# Reading an Arginine-Rich Surface: A Nanobody Against S-Adenosylmethionine Decarboxylase Proenzyme

The target is the S-adenosylmethionine decarboxylase proenzyme from a member of the Verrucomicrobiota; the sequence shown may be one domain of it. Enzymes of this family supply a building block for polyamine synthesis.

Target: MKTLGYHTLIELCGCDPERLKRVRDVRRWMLEAARLANGTVVRAVFHGFSPWGVSGVVVIAESHLTIHTWPEHGYAAVDVFSCSARLKQAAVREYLRAALGARRVTSLRLRRGPTDDAGPVRVPGPGSPKKPRRGTPRG

The binder is a nanobody, a single antibody domain that reads its target mainly through three loops, CDR1 to CDR3.

Starting binder: EVKLVESGGGLVQPGGSLRLSCAASGSISSLLAVGWYRQTPGKQRDLVADILRGGNTYYGDSVKGRFTISRDNTKNTVYLQMNSLKPEDTAVYYCYGLDLDAGIYWGQGTQVTVSS

Everything said here about structure and binding is computed, not measured.

The site combines two characters. Target helices present the arginines R19, R28 and R97 beside greasy or aromatic residues: W29, L36, Y95, A98 and A99. In the starting model, binder L98, L100 and I104 (CDR3) cover much of the greasy part, with L32 (CDR1) against target R19 and W29 and L52 (CDR2) against target A98 and G101. Binder D50 and D101 form salt bridges with target R97 and R28. Binder R53 lies close to target R19, a pairing of like charges. This design is the first current lead.

## 1. R53→W and D101→Y

The predicted affinity conferred by R53→W and D101→Y trails that of the current lead by a wide margin, and the lead stays. No trustworthy pose emerges, so the new contacts cannot be read. Before the change, binder R53 sits near target R19 and binder D101 pairs with target R28. Tyrosine carries no charge to replace that salt bridge, which may contribute to the loss, though the two substitutions are not separated.

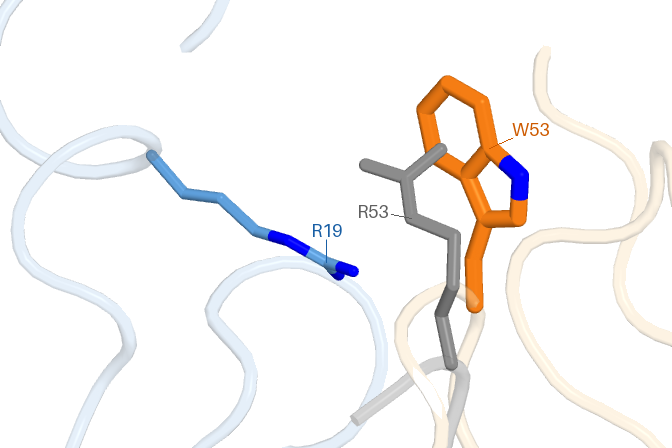
R53→W beside target R19, with the old side chain in gray, the new one in orange and the target in blue. The close-ups each come from a single predicted structure, whose polar contacts are dashed; a bond that most other predictions lack is treated as absent in the text.

## 2. Y58→W, L98→I and I104→V

With Y58→W, L98→I and I104→V introduced, the computed affinity of the binder for the target falls steeply, and the lead is kept. In the lead, binder Y58 rests on target R97, L98 on target Y95, A98 and A99, and I104 on target L36 and Y95. All three replacements remain hydrophobic or aromatic, so character alone does not explain the result. A change of size or shape in a close-fitting patch is a possible reason, but the model of the variant is too uncertain to show it.

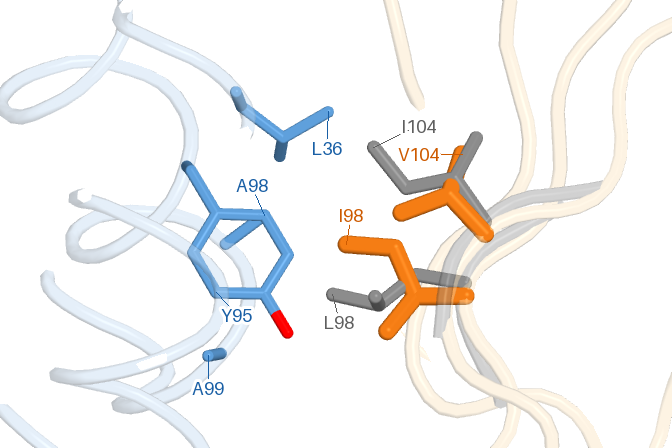
L98→I and I104→V, laid onto the earlier design's pose, with target L36, Y95, A98 and A99.

## 3. L31→F, N56→R and A102→V

If we introduce L31→F, N56→R and A102→V, what we will see, by prediction, is much looser binding; the lead does not change. Binder L31 and A102 have no steady contact with the target beforehand, and N56 only grazes target R103. The arginine at 56 adds positive charge near a target residue that is already positive, a plausible source of trouble. The modelling settles on no reliable arrangement, so this remains an inference.

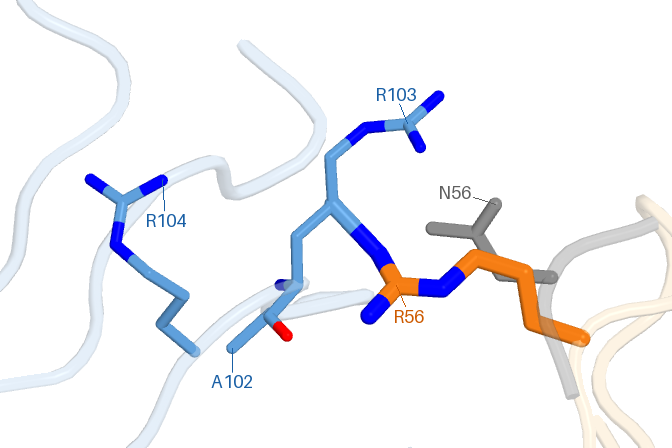
N56→R, with target A102, R103 and R104.

## 4. T57→L, D101→S and A102→V

It seems that T57→L, D101→S and A102→V, when placed in the current lead, are favorable to predicted binding, by a plain margin. All three are carried forward.

The contacts make this instructive. Serine gives up the salt bridge between binder D101 and target R28, and none of the three new side chains touches the target steadily. The gains lie elsewhere, in the framework: binder Q44 now meets target N38, the backbone of binder R45 hydrogen-bonds to target K88, and binder D46 forms a salt bridge with K88. Binder L52 loses its contact with target G101. A slight shift of the whole binder could account for this, but the contacts do not say which substitution matters.

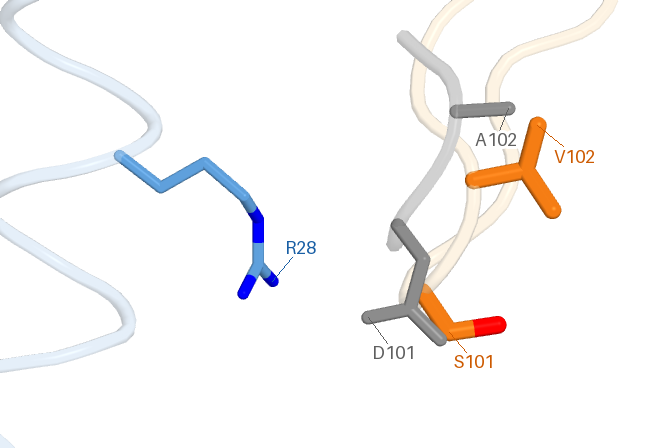
D101→S and A102→V, with target R28.

## 5. L32→Y, D50→I and L52→Q

Our calculations indicate that L32→Y, D50→I and L52→Q strongly disfavor complex formation with the target, and the lead from the previous section stands. There, binder L32 lies on target R19, D50 forms its salt bridge with target R97, and L52 covers target A98. Isoleucine cannot pair with an arginine, so the lost charge at 50 is a likely contributor. Its share cannot be separated from the others, and no dependable pose is available to help.

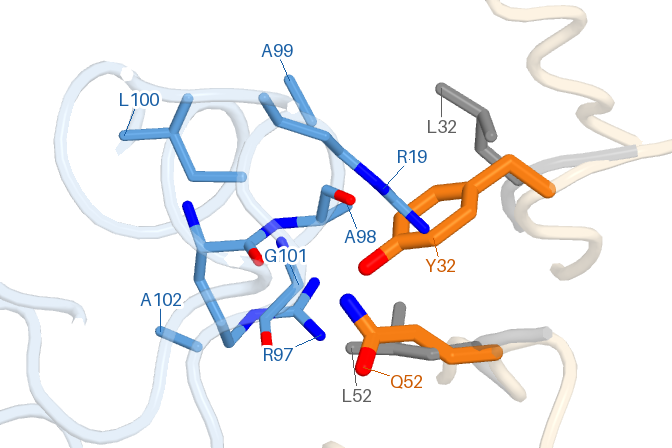
L32→Y and L52→Q, laid onto the earlier design's pose, with target R19, R97, A98, A99, L100, G101 and A102.

## 6. N56→G, L98→R and L100→Y

The predicted affinity conferred by N56→G, L98→R and L100→Y falls far short of the current lead's, so none is adopted. Binder N56 makes only glancing contact with target A102 and R103, but the other two positions are central: L98 covers target Y95, A98 and A99, while L100 rests on target W29 and hydrogen-bonds through its backbone to target R28. Arginine at 98 places a charge where the target offers a largely greasy surface, which probably suits it poorly. The new interface itself is unresolved.

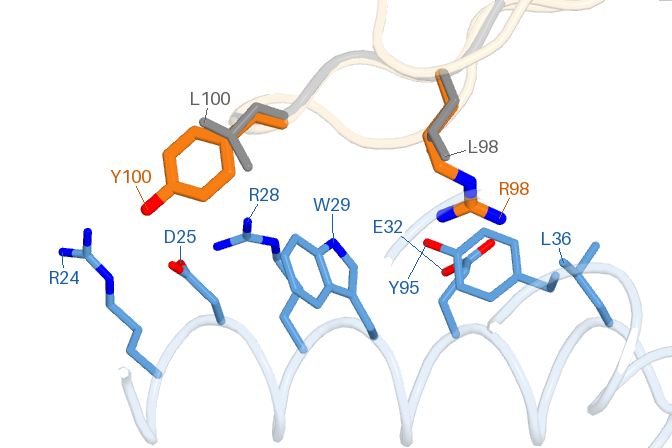
L98→R and L100→Y, laid onto the earlier design's pose, with target R24, D25, R28, W29, E32, L36 and Y95.

## 7. L32→D, L100→Y and I104→R

With L32→D, L100→Y and I104→R introduced, the modelled affinity drops sharply, and the lead is retained. Binder L32 touches target R19, so an acid there might look attractive on charge alone. Binder I104, however, sits against target E32, L36 and Y95. Arginine could answer the glutamate, yet it would also bring charge to the greasy contact with L36, perhaps at greater cost. The prediction gives no firm pose with which to test either idea.

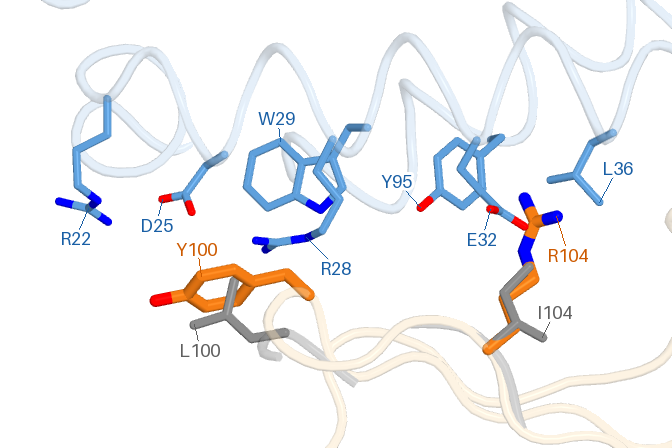
L100→Y and I104→R, laid onto the earlier design's pose, with target R22, D25, R28, W29, E32, L36 and Y95.

## 8. L32→I, L52→V and Y58→F

If we introduce L32→I, L52→V and Y58→F, the calculations lead us to expect much looser binding, and the lead remains in place. These are gentle changes on paper. Binder L32 and L52 touch target R19 and A98, and their replacements are still greasy. Binder Y58 lies on target R97 and hydrogen-bonds to target E94; phenylalanine lacks the hydroxyl group and so loses that polar partner. This may matter, but with no convincing pose the cause stays open.

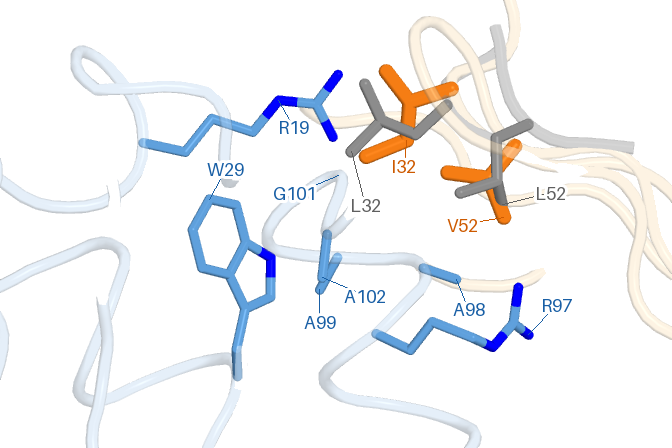
L32→I and L52→V, laid onto the earlier design's pose, with target R19, W29, R97, A98, A99, G101 and A102.

## 9. L52→Q, R53→D and Y96→I

It seems that L52→Q, R53→D and Y96→I, when placed in the current lead, are strongly unfavorable to predicted binding. The lead is unchanged. Aspartate at 53 replaces a like charge near target R19 with an opposite one, yet the variant still fares badly. Binder L52 contacts target A98, where polar glutamine is probably a poorer match; Y96 merely brushes the same alanine. The failure to obtain a clear pose leaves the three effects entangled.

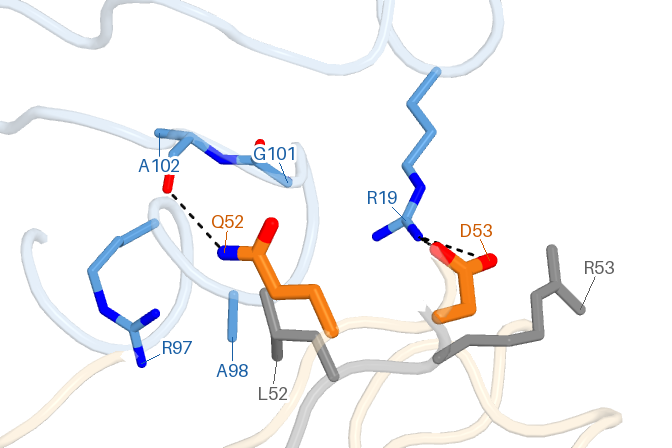
L52→Q and R53→D, with target R19, R97, A98, G101 and A102.

## 10. L32→A and R53→S

Our calculations indicate that L32→A and R53→S heavily disfavor complex formation with the target, and neither is kept. Both positions face target R19: binder L32 rests on it, and R53 brings its own positive charge close. Alanine offers less surface than leucine, while serine removes the like charge. Less contact at 32 is one possible reason for the result, but no well-defined pose supports it.

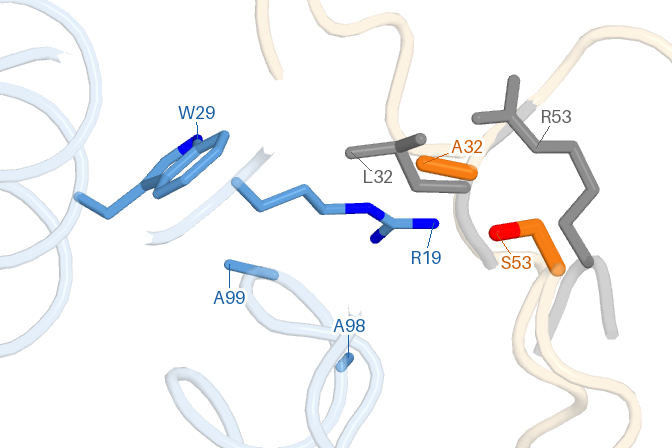
L32→A and R53→S, laid onto the earlier design's pose, with target R19, W29, A98 and A99.

## 11. L32→Y, L52→Q and Y58→W

The predicted affinity conferred by L32→Y, L52→Q and Y58→W trails that of the current lead by a large margin, so the lead holds. Binder L32 contacts target R19, L52 covers target A98, and Y58 lies on target R97 while bonding to target E94. Two of the new side chains are bulkier and one is polar. Glutamine's poor match to the alanine is a reasonable suspicion, no more, since the modelled complex is not well determined.

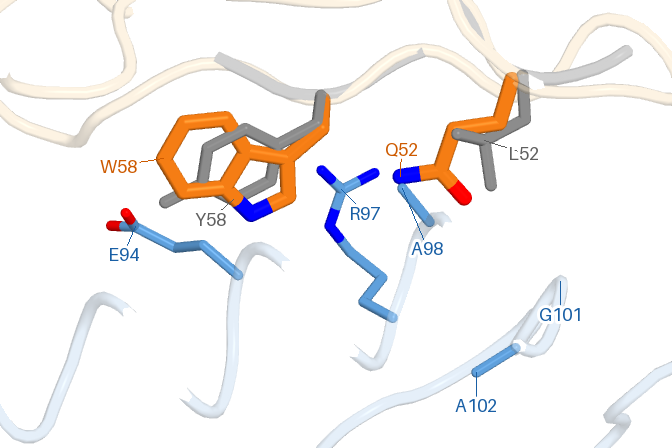
L52→Q and Y58→W, laid onto the earlier design's pose, with target E94, R97, A98, G101 and A102.

## 12. D50→G, L52→R and Y58→K

With D50→G, L52→R and Y58→K introduced, the computed affinity of the binder collapses, and the lead is untouched. Here the chemistry points one way. Binder D50 holds target R97 by a salt bridge, and Y58 lies on the same arginine. The variant deletes the negative charge and adds two positive ones nearby, so repulsion is a sensible inference, although no solid pose confirms it.

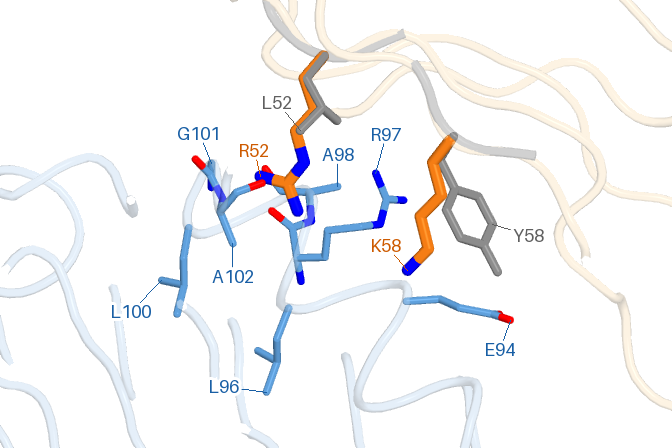
L52→R and Y58→K, laid onto the earlier design's pose, with target E94, L96, R97, A98, L100, G101 and A102.

## 13. L32→A and S101→R

If we introduce L32→A and S101→R, what we will see, by prediction, is far tighter binding. Both substitutions are carried forward.

Binder A32 now only skims target R19 and A98, and R101 makes no steady contact. Neighboring leucines do more: binder L52 reaches target R97 and G101 as well as A98, and L100 gains target R19. The smaller side chain at 32 may make room for this. Two contacts disappear, Q44 with target N38 and the hydrogen bond from Y58 to target E94, so neither appears essential in the model. L32→A also occurs in the poor variant with R53→S; its effect therefore depends on its company, and the credit here cannot be divided.

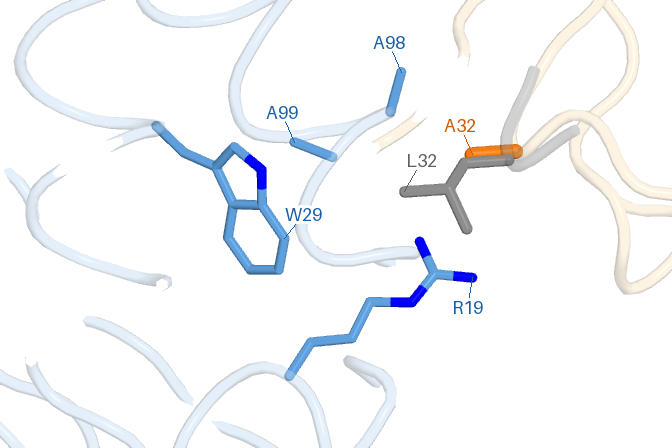
L32→A, with target R19, W29, A98 and A99.

## 14. L52→S, N56→R and R101→K

It seems that L52→S, N56→R and R101→K, when placed in the new lead, are unfavorable to predicted binding, by a plain rather than a large margin. The lead stays. This time the contacts are readable. Binder L52 had covered target R97, A98 and G101; small, polar S52 holds none of them steadily, which probably explains part of the loss. R56 lies against target R103 despite the like charge, and K101 just reaches target R28.

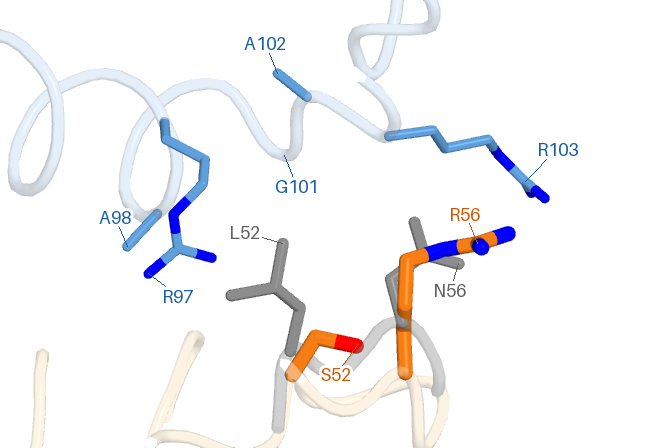
L52→S and N56→R, with target R97, A98, G101, A102 and R103.

## 15. R53→Y, N56→R and L100→R

Our calculations indicate that R53→Y, N56→R and L100→R strongly disfavor complex formation with the target; the lead persists. Binder L100 is now a hub, touching target R19, W29 and A99 and hydrogen-bonding through its backbone to W29. Arginine there would set positive charge beside target R19, a likely handicap. The variant yields no settled pose, and the changes at 53 and 56 may also contribute.

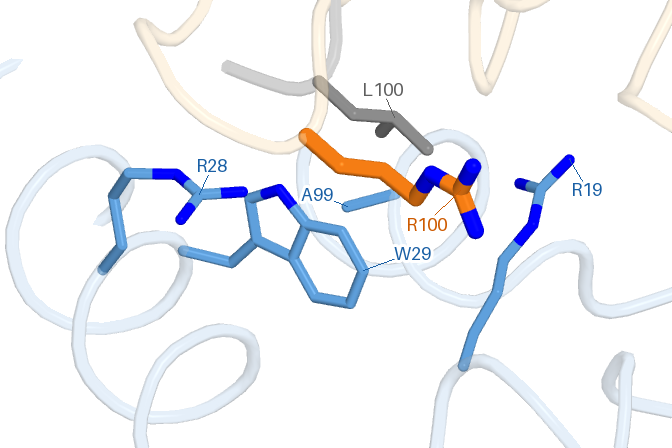
L100→R, with target R19, R28, W29 and A99.

## 16. A32→F and Y58→E

The predicted affinity conferred by A32→F and Y58→E is far below that of the current lead, which is retained. Binder Y58 lies on target R97, and a glutamate might be expected to suit an arginine, so charge matching offers no simple explanation. At 32, a large ring replaces an alanine that barely meets target R19 and A98; crowding is possible, but the pose is too doubtful to decide.

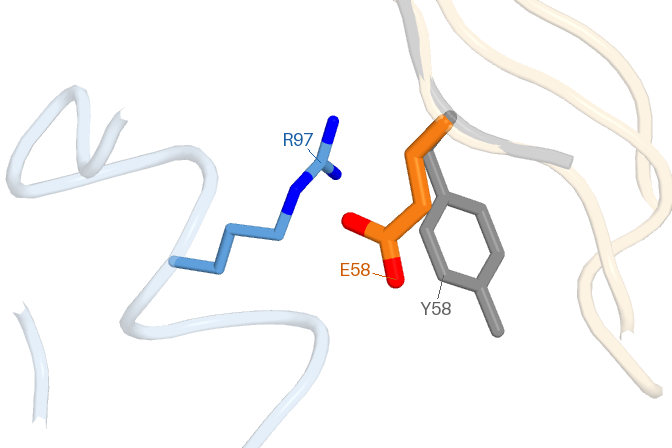
Y58→E, laid onto the earlier design's pose, with target R97.

## 17. R53→Y, Y58→K and L100→Y

With R53→Y, Y58→K and L100→Y introduced, the modelled affinity falls by a large amount, and no change is adopted. Lysine at 58 would place a positive charge against target R97, where the lead has a neutral aromatic ring; repulsion is a fair inference. Binder L100 also gives up its leucine among target R19, W29 and A99. Without a reliable pose, the blame cannot be apportioned.

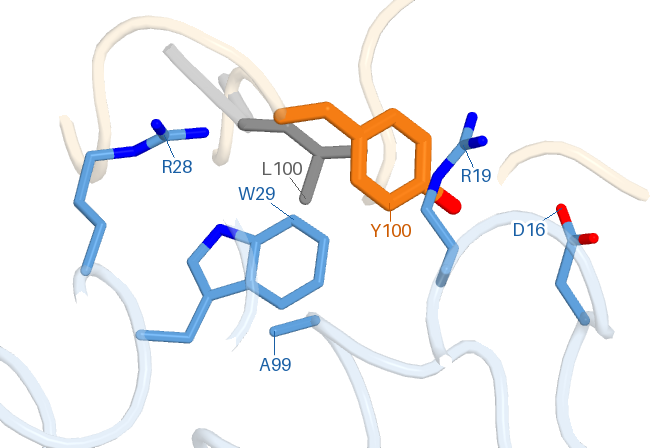
L100→Y, with target D16, R19, R28, W29 and A99.

## 18. L100→N and I104→V

If we introduce L100→N and I104→V, the expected result is much looser binding, and the lead is kept. Binder L100 serves target R19, W29 and A99, while I104 covers target L36 and Y95. Asparagine is polar and poorly suited to the greasy part of this surface, a probable factor. Valine is only slightly smaller than isoleucine, but its share is unknown because the predicted complex is ill-defined.

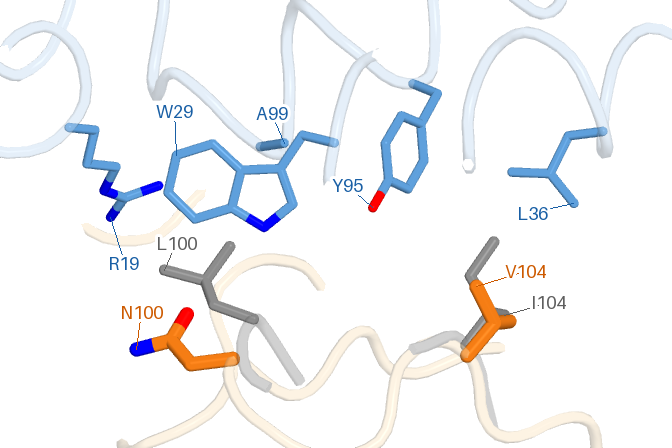
L100→N and I104→V, laid onto the earlier design's pose, with target R19, W29, L36, Y95 and A99.

## The best design

The best design overall is the variant with L32→A and S101→R, built on T57→L, D101→S and A102→V. Relative to the start, it carries L32→A, T57→L, D101→R and A102→V, and its predicted binding is far stronger.

Final binder: EVKLVESGGGLVQPGGSLRLSCAASGSISSLAAVGWYRQTPGKQRDLVADILRGGNLYYGDSVKGRFTISRDNTKNTVYLQMNSLKPEDTAVYYCYGLDLRVGIYWGQGTQVTVSS

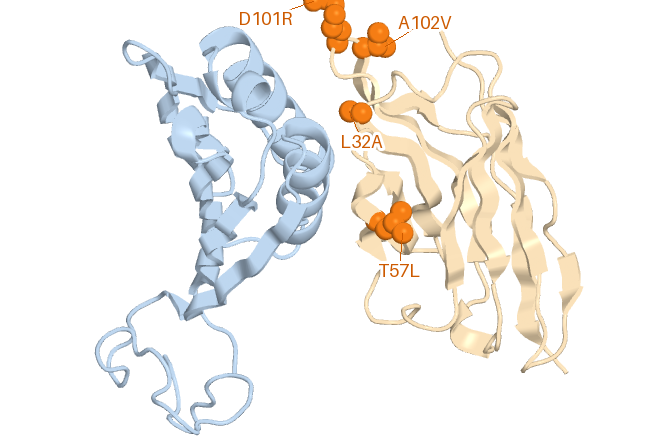
The whole final complex, with the target in pale blue, the binder in pale orange and the side chains that differ from the start as orange spheres.

## What this target wants from a binder

The predictions favor a greasy CDR3 core: leucine at 98 and 100 and isoleucine at 104, set against target W29, L36, Y95, A98 and A99. Every replacement tried at these positions, whether charged, polar or merely reshaped, belongs to a variant that fares far worse, though always with other changes.

Beside that core, they favor leucine at 52, where serine visibly loses contact, and an acid at 50 to pair with target R97. Tyrosine at 58 lies on the same arginine, and no substitute for it appears in a successful variant. Arginine at 53 is kept despite its closeness to target R19; the contacts do not explain why its replacements accompany poor results.

Position 32 tolerates alanine in the right company, while position 101 needs no direct contact: its salt bridge is lost on the way to a better design. The advice, then, is to avoid adding positive charge near target R97 and R103, to avoid polar groups in the greasy core, and to change the central positions one at a time, since most of these lessons come from substitutions made together.